Client: The target is the gamma-butyrobetaine hydroxylase-like N-terminal domain-containing protein from Anatilimnocola.

Target sequence: MSADFATIPPQSVRRDHSAGVLHIAWHDGLAAAVKYPLVRVACSCARCVDEVTGKRLIDITDIDPLVIAQELQGVGSYAIRIQWSDGHNTGLYTWPQLRALSESSVA

Starting nanobody, numbered sequentially: QVQLQESGGGLVQAGGSLRLSCAASGSIFGIILEGWYRQAPGKQREFVAISVGGYTIYAGSVKGRFTISRDNAKNTVYLQMNSLEPEDTAVYYCNVVMGKGSYWGQGTQVTVSA

Structure prediction before any mutation:
């Protein structure tokens, strides 16, 4: 059941700049390569999503297809922060979000 | 706190169509990512569709037949299912990611008869 992974960090998260993907391994055995633009467009910060209306302020066409994740930083036990090559660094990516992206990237 | 209610399931003949709805109730900030999953008897829950940032992704088995959409004013997520096949028979679950949380509905049964 994938719903309960929101409380547990994945087993690993690794950048792969040559392939342009974030490799994410989960404790139930799921392993995914999630393209950097897909991770980037999923940003939930106030610059990317209007918190009052829920309207996303960016979409995939706004994202440099060659964007890379320059740094990853753990945030508590519930998320990572990513510093992107486009200068964006305000977003948190929670485990449920990363899990959903992972599941869509292996199907 | 968000509660999700799915509706629109039922019995349909192969080749038919159904539209599933997933209404969010309670205090709602914007949905970051929404999705649909399904679980057939004796099988693990599987991915059907997600939408994020203007990008939609579908499982290969439903691509071209199913369409995910959202009405932000109603805080409702939809799954339009066309050209239904008996293999689509399952309980369908709506999922939304908002803030730090992931929220799931209780599921709606879809049964496709030959």
């Amino acid at each position: 059941m994938s719903a309960d992974f929101a409380t547990i960090p994945p087993q690993s998260v690794r950048r792969d700049h040559s392939a342009g993907v974030l490799h994410i391994a989960w404790h139930d055995g799921l392993a995914a390569a999630v393209k950097y633009p897909l991770v980037r467009v999923a940003c939930s910060c106030a610059r990317c999503v209007d918190e009052v209306t829920g309207k996303r302020l960016i979409d995939i066409t706004d994202i440099d297809p060659l964007v890379i994740a320059q740094e990853l930083q753990g945030v508590g036990s519930y998320a990572i922060r990513i510093q992107w090559s486009d200068g964006h660094n305000t977003g948190l990516y929670t485990w449920p979000q990363l899990r959903a992206l992972s599941e869509s990237s292996v199907a | 706190q968000v509660q999700l209610q799915e509706s629109g399931g039922g019995l349909v003949q192969a080749g038919g169509s159904l539209r599933l709805s997933c209404a969010a109730s309670g205090s709602i900030f914007g949905i970051i990512l929404e999705g649909w999953y399904r679980q057939a008897p004796g099988k693990q829950r599987e991915f059907v569709a997600i939408s994020v940032g203007g990008y939609t992704i579908y499982a290969g088995s439903v691509k071209g037949r199913f369409t995910i959409s959202r009405d932000n004013a109603k805080n409702t997520v939809y799954l339009q299912m066309n050209s239904l096949e008996p293999e689509d028979t399952a309980v369908y679950y709506c999922n939304v990611v908002m803030g730090k949380g992931s929220y799931w509905g209780q599921g709606t049964q879809v049964t496709v008869s030959a």

Consultant: All structures and binding effects here are computational predictions, with no experimental measurement behind them.

Client: The first variant is Y55F in the binder's CDR2, where tyrosine rests against the target's helical L38. How does it fare?

Consultant: It is inferior to the starting design by the score. Phenylalanine keeps L38 and adds the target's I60, but the binder's G53 loses its backbone hydrogen bond to I60. Removing the hydroxyl may subtly shift the loop.

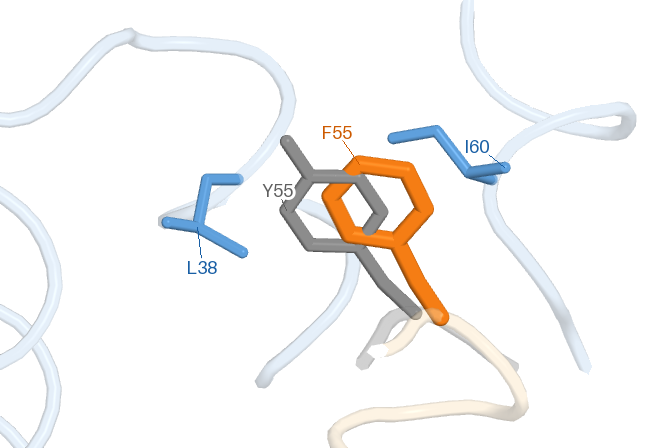
Y55F beside target L38 and I60, with the old side chain gray, the new one orange and target residues blue. Each close-up shows one of several predicted models, with close polar atoms joined by dashes; the discussion ignores those that don't recur across predictions.

Client: What about L33Y in CDR1? The leucine sits against A100 and L101 on a target helix.

Consultant: By the score, that is far inferior, and no reliable pose emerges. A large ring with a polar tip probably fits poorly on this small nonpolar patch.

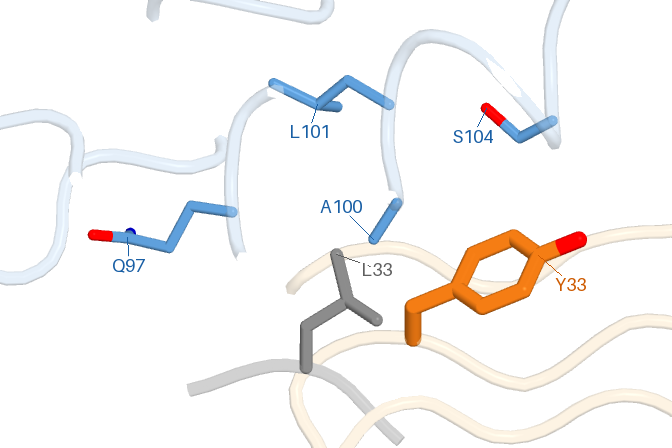
L33Y with target Q97, A100, L101 and S104.

Client: G53Y adds a side chain to the CDR2 glycine whose backbone bonds to the target's I60. What happens?

Consultant: The variant is inferior by the score. Tyrosine reaches the target's S44 and V49, but the I60 bond goes, as does the backbone bond from binder I32 to target R56. The ring seems to gain its contacts by disturbing the backbone fit.

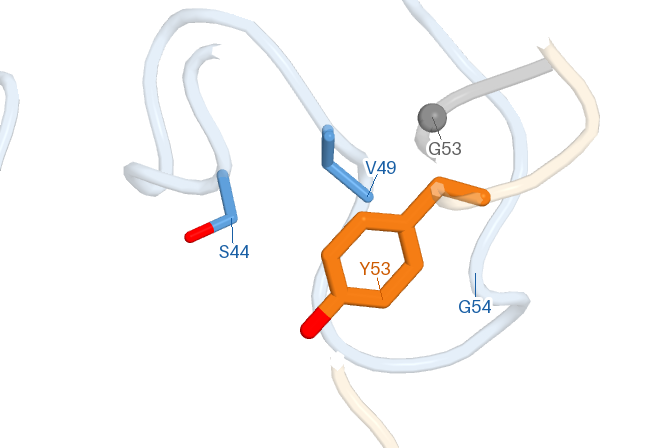
G53Y with target S44, V49 and G54, the old binder overlaid on the new pose.

Client: And Y55G, removing the ring that lies on the target's L38?

Consultant: This is inferior by the score, with no dependable placement of the binder. Glycine offers L38 no side chain and may loosen the loop. Since phenylalanine also falls short, both ring and hydroxyl appear useful.

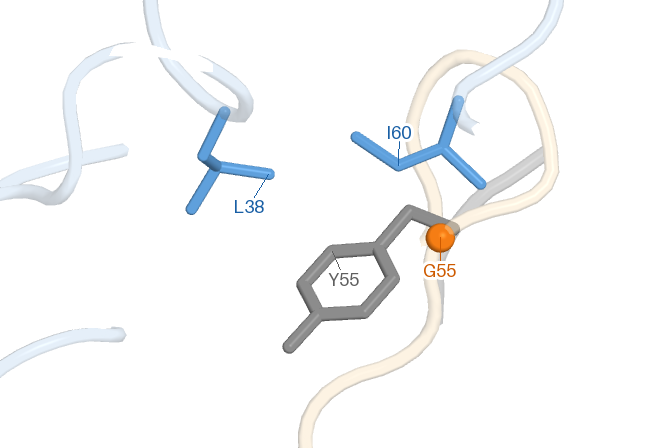
Y55G with target L38 and I60.

Client: Suppose G53M is paired with S102D in CDR3. The glycine bonds to the backbone of target I60, and the serine lies against target P96.

Consultant: The pair is far inferior by the score and leaves the pose uncertain. Methionine could crowd CDR2, and aspartate could repel the target's nearby E103, but their effects cannot be separated.

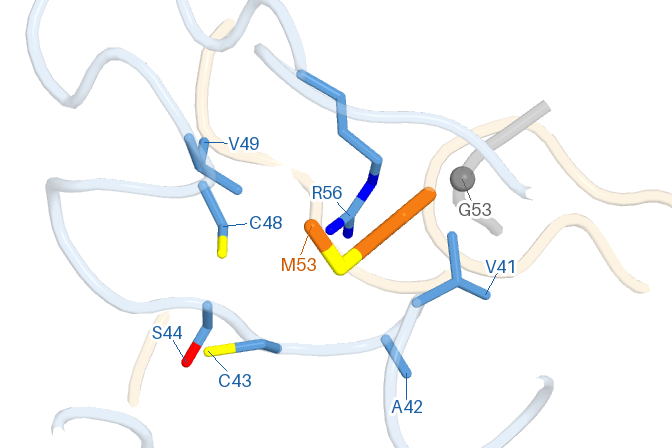
G53M modelled on the earlier pose, near target V41, A42, S44, V49 and R56.

Client: How does L33H do, replacing the leucine that contacts the target's A100 and L101?

Consultant: It comes out far inferior by the score, without a trustworthy pose. Histidine and tyrosine both bring a flat ring with polar atoms, which suggests this patch prefers leucine's aliphatic shape.

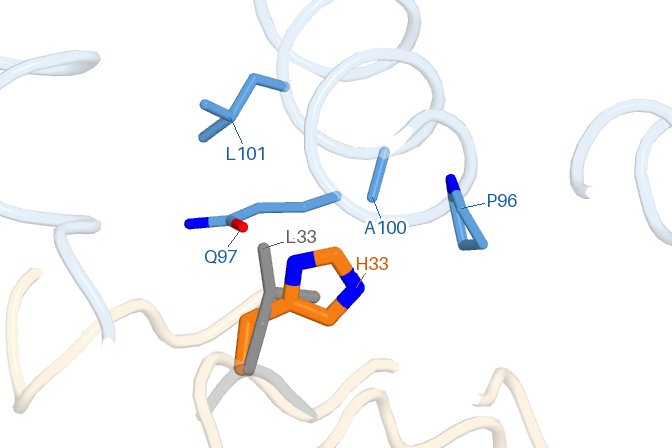
L33H modelled on the earlier pose, with target P96, Q97, A100 and L101.

Client: I31W changes a CDR1 isoleucine that only grazes G54 in a target loop. What is the result?

Consultant: This variant is superior by the score and becomes the best design so far. Tryptophan merely brushes the target's R56, and binder S102 slips away from target P96, so the contacts do not explain the gain.

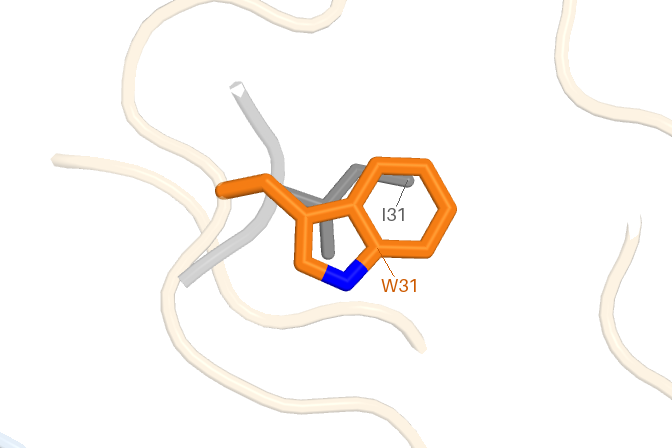
I31W, with no target residue close enough to be drawn.

Client: With W31 in place, what about G101Q and S102K in CDR3? Both old residues skim the target's P96, and the serine also skims its M1.

Consultant: Together they are inferior by the score to the best design so far. Glutamine still only grazes P96, while lysine brushes the target's D4, A6, P96, R99 and E103. The longer side chains find no firm partner, and either could be responsible.

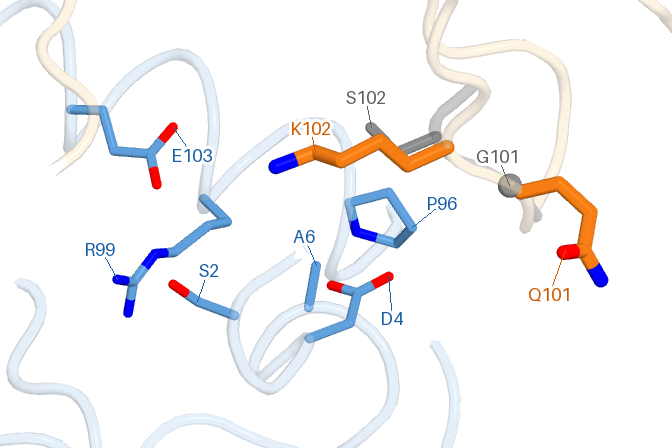
S102K and G101Q with target S2, D4, A6, P96, R99 and E103.

Client: What if the only mutation is S102R, at that same serine in light contact with target M1 and P96?

Consultant: By the score it is superior, so R102 joins W31 in the best design so far. Arginine lies against the target's P96 and A100 and forms a salt bridge with its E103. These gains apparently outweigh the nearby positive charge of target R99.

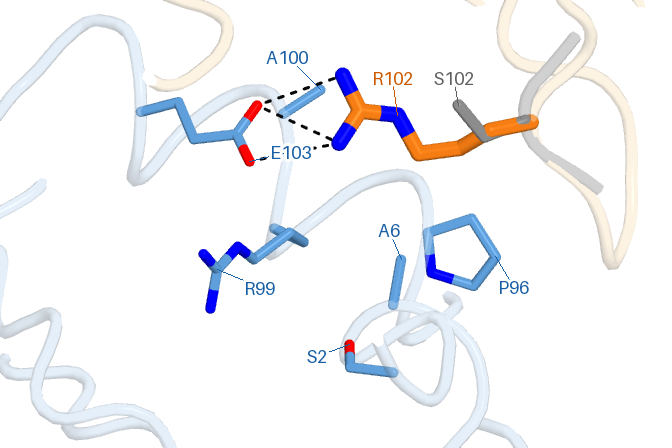
S102R with target P96, R99, A100 and E103.

Client: I50P alters a CDR2 isoleucine that rests on the target's helical A100 and S104. How does that compare?

Consultant: It is far inferior by the score, and the binder has no convincing pose. Proline shortens the side chain's reach and removes a backbone hydrogen bond donor, probably distorting the strand that supports CDR2.

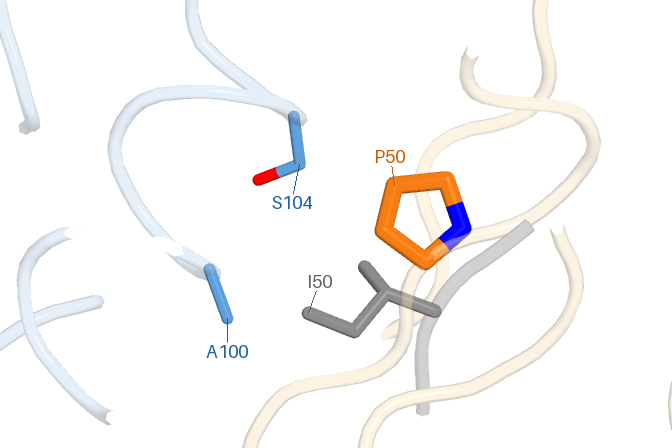
I50P modelled on the earlier pose, with target A100 and S104.

Client: Consider F29L with R102G. The CDR1 phenylalanine leans on the target's E51, while the arginine contacts its P96 and A100 and pairs with E103.

Consultant: That combination is far inferior by the score. Leucine holds no lasting contact, and glycine just grazes the target's A3 and P96. Both loops lose support, so the drop cannot be assigned to either mutation alone.

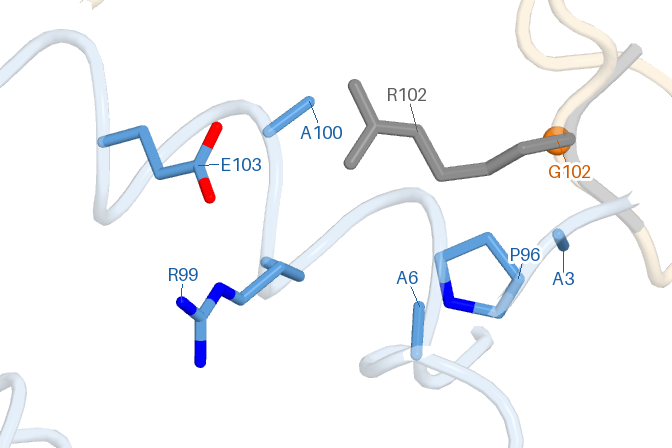
R102G with target A3, A6, P96, R99, A100 and E103.

Client: And R102L alone, exchanging that arginine and its salt bridge to target E103 for a nonpolar side chain?

Consultant: The variant is far inferior by the score, with no reliable pose. Leucine cannot pair with E103, and its branched, nonpolar tip is probably ill suited to these charged surroundings.

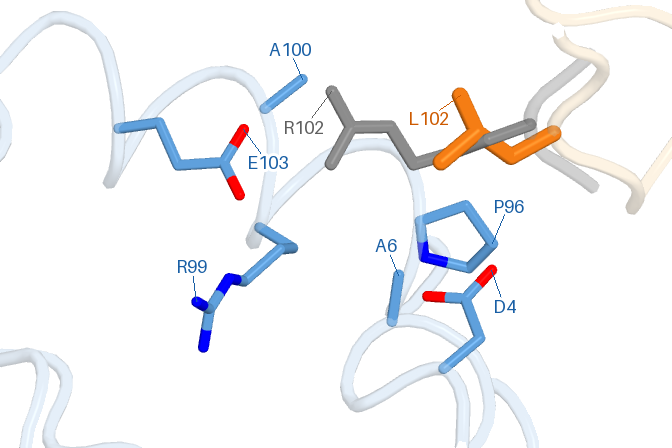
R102L modelled on the earlier pose, with target P96, R99, A100 and E103.

Client: R102K puts lysine in place of the arginine touching target P96, A100 and E103. What do the predictions say?

Consultant: Lysine is also far inferior by the score. It keeps the P96 contact and the E103 salt bridge, but lies against the target's positive R99 instead of A100. Charge alone is evidently insufficient, and arginine's longer reach and flat tip may matter.

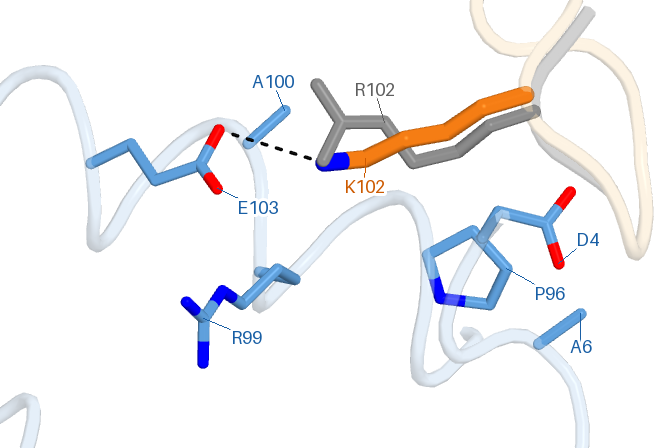
R102K with target P96, R99, A100 and E103.

Client: What about I32H with V97I? In CDR1, I32 contacts the target's S44 and Q97 and makes a backbone bond to R56. In CDR3, V97 contacts the target's P96 and Q97.

Consultant: The score is about level, so neither mutation is carried forward. Histidine keeps the R56 bond and adds a hydrogen bond to S44, but leaves Q97. Isoleucine adds the target's A100, while binder L33 loses it. The gains and losses may cancel.

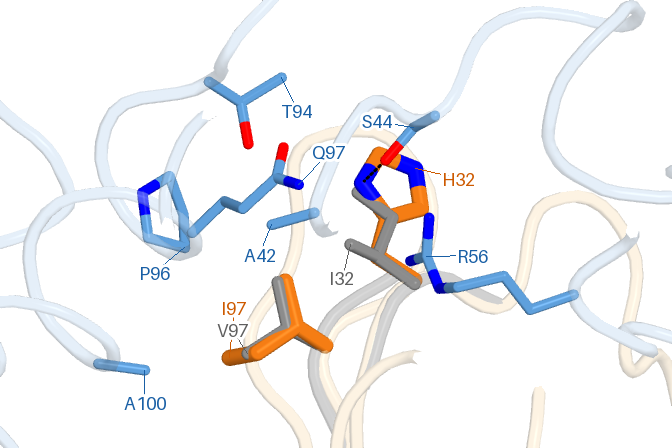
I32H and V97I with target S44, R56, P96, Q97 and A100.

Client: G54V and G99L replace two binder glycines. G54 in CDR2 brushes the target's D59 and I60, and G99 in CDR3 makes a backbone hydrogen bond to its T94. How do they do?

Consultant: The pair is superior by the score, and both enter the best design so far. Valine settles against D59 and leucine against the target's S44, although the T94 bond and binder G53's bond to I60 disappear. Added packing, perhaps with stiffer loops, seems to compensate, though neither mutation can be credited alone.

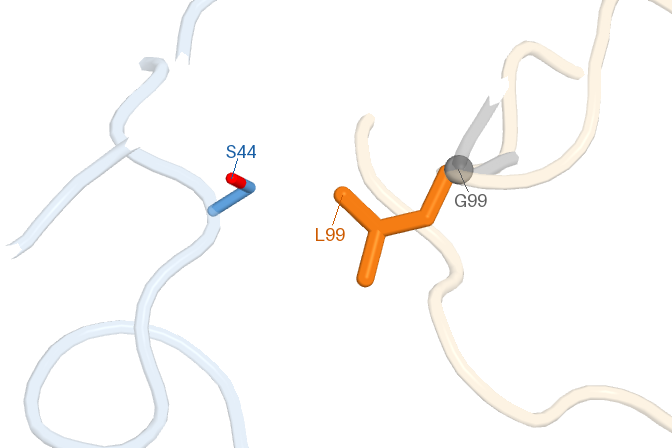
G99L with target S44.

Client: Then W31M? The binder's tryptophan now only skims the target's V49 and G54.

Consultant: By the score, methionine is inferior. It still grazes G54, and binder R102 regains target P96. However, binder I28 leaves target T53, binder I50 leaves target S104, and binder R70 loses its hydrogen bond to the backbone of target G54. Tryptophan may help indirectly by holding CDR1 in shape.

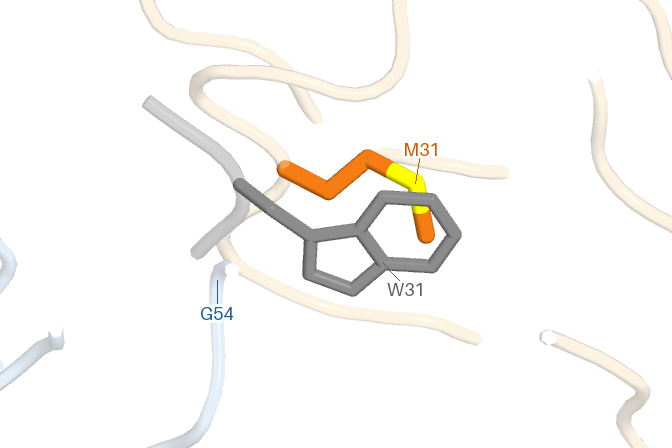
W31M with target G54.

Client: And I28V, shortening the CDR1 isoleucine that rests on T53 in a target loop?

Consultant: It is essentially tied by the score, so I28 stays. Valine keeps the T53 contact, suggesting that the extra carbon contributes little.

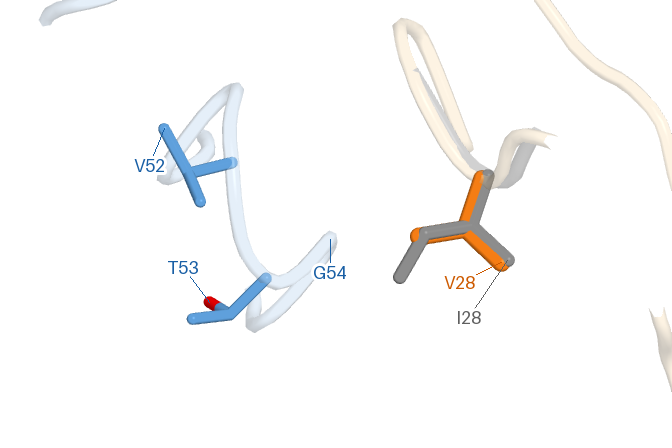
I28V with target V52, T53 and G54.

Client: Which design is best overall?

Consultant: The one carrying I31W, G54V, G99L and S102R. It is far superior to the start by the score, and its interface is predicted with confidence.

Final sequence: QVQLQESGGGLVQAGGSLRLSCAASGSIFGWILEGWYRQAPGKQREFVAISVGVYTIYAGSVKGRFTISRDNAKNTVYLQMNSLEPEDTAVYYCNVVMLKGRYWGQGTQVTVSA

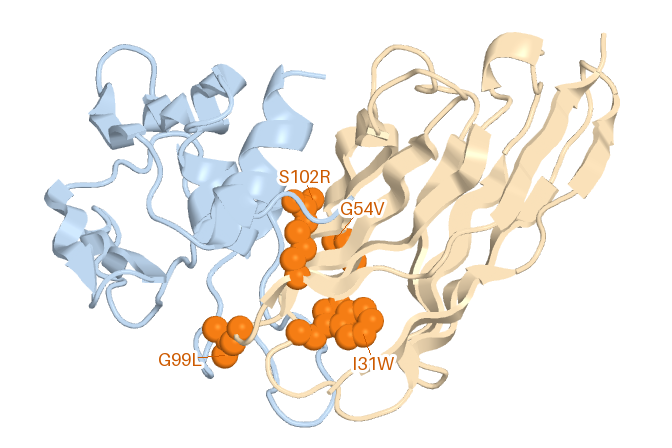
The final complex, with the target pale blue, the binder pale orange and the side chains that differ from the start as orange spheres.

Client: What does this target want from a binder?

Consultant: The predictions favor nonpolar packing on its helices, with a few well-placed polar contacts. Binder L33 covers target A100 and L101, binder V97 covers target P96 and Q97, and binder F47, I50 and I57 gather around target S104. At the target's L38 and I60, tyrosine is preferred in binder position 55. The target's E103 takes a hydrogen bond from the framework's Y37 and a salt bridge from binder position 102, where arginine is the favored residue.

Along the target's loops, the predictions favor keeping binder F29 on E51, binder I32 on S44 and R56, and either isoleucine or valine at binder position 28 on T53. They also favor the binder's V54 and L99 as a pair, and its W31 despite little direct contact.

In the binder, they argue against polar rings at 33, proline at 50, bulk in place of G53, phenylalanine or glycine at 55, and trading R102 for leucine or even lysine.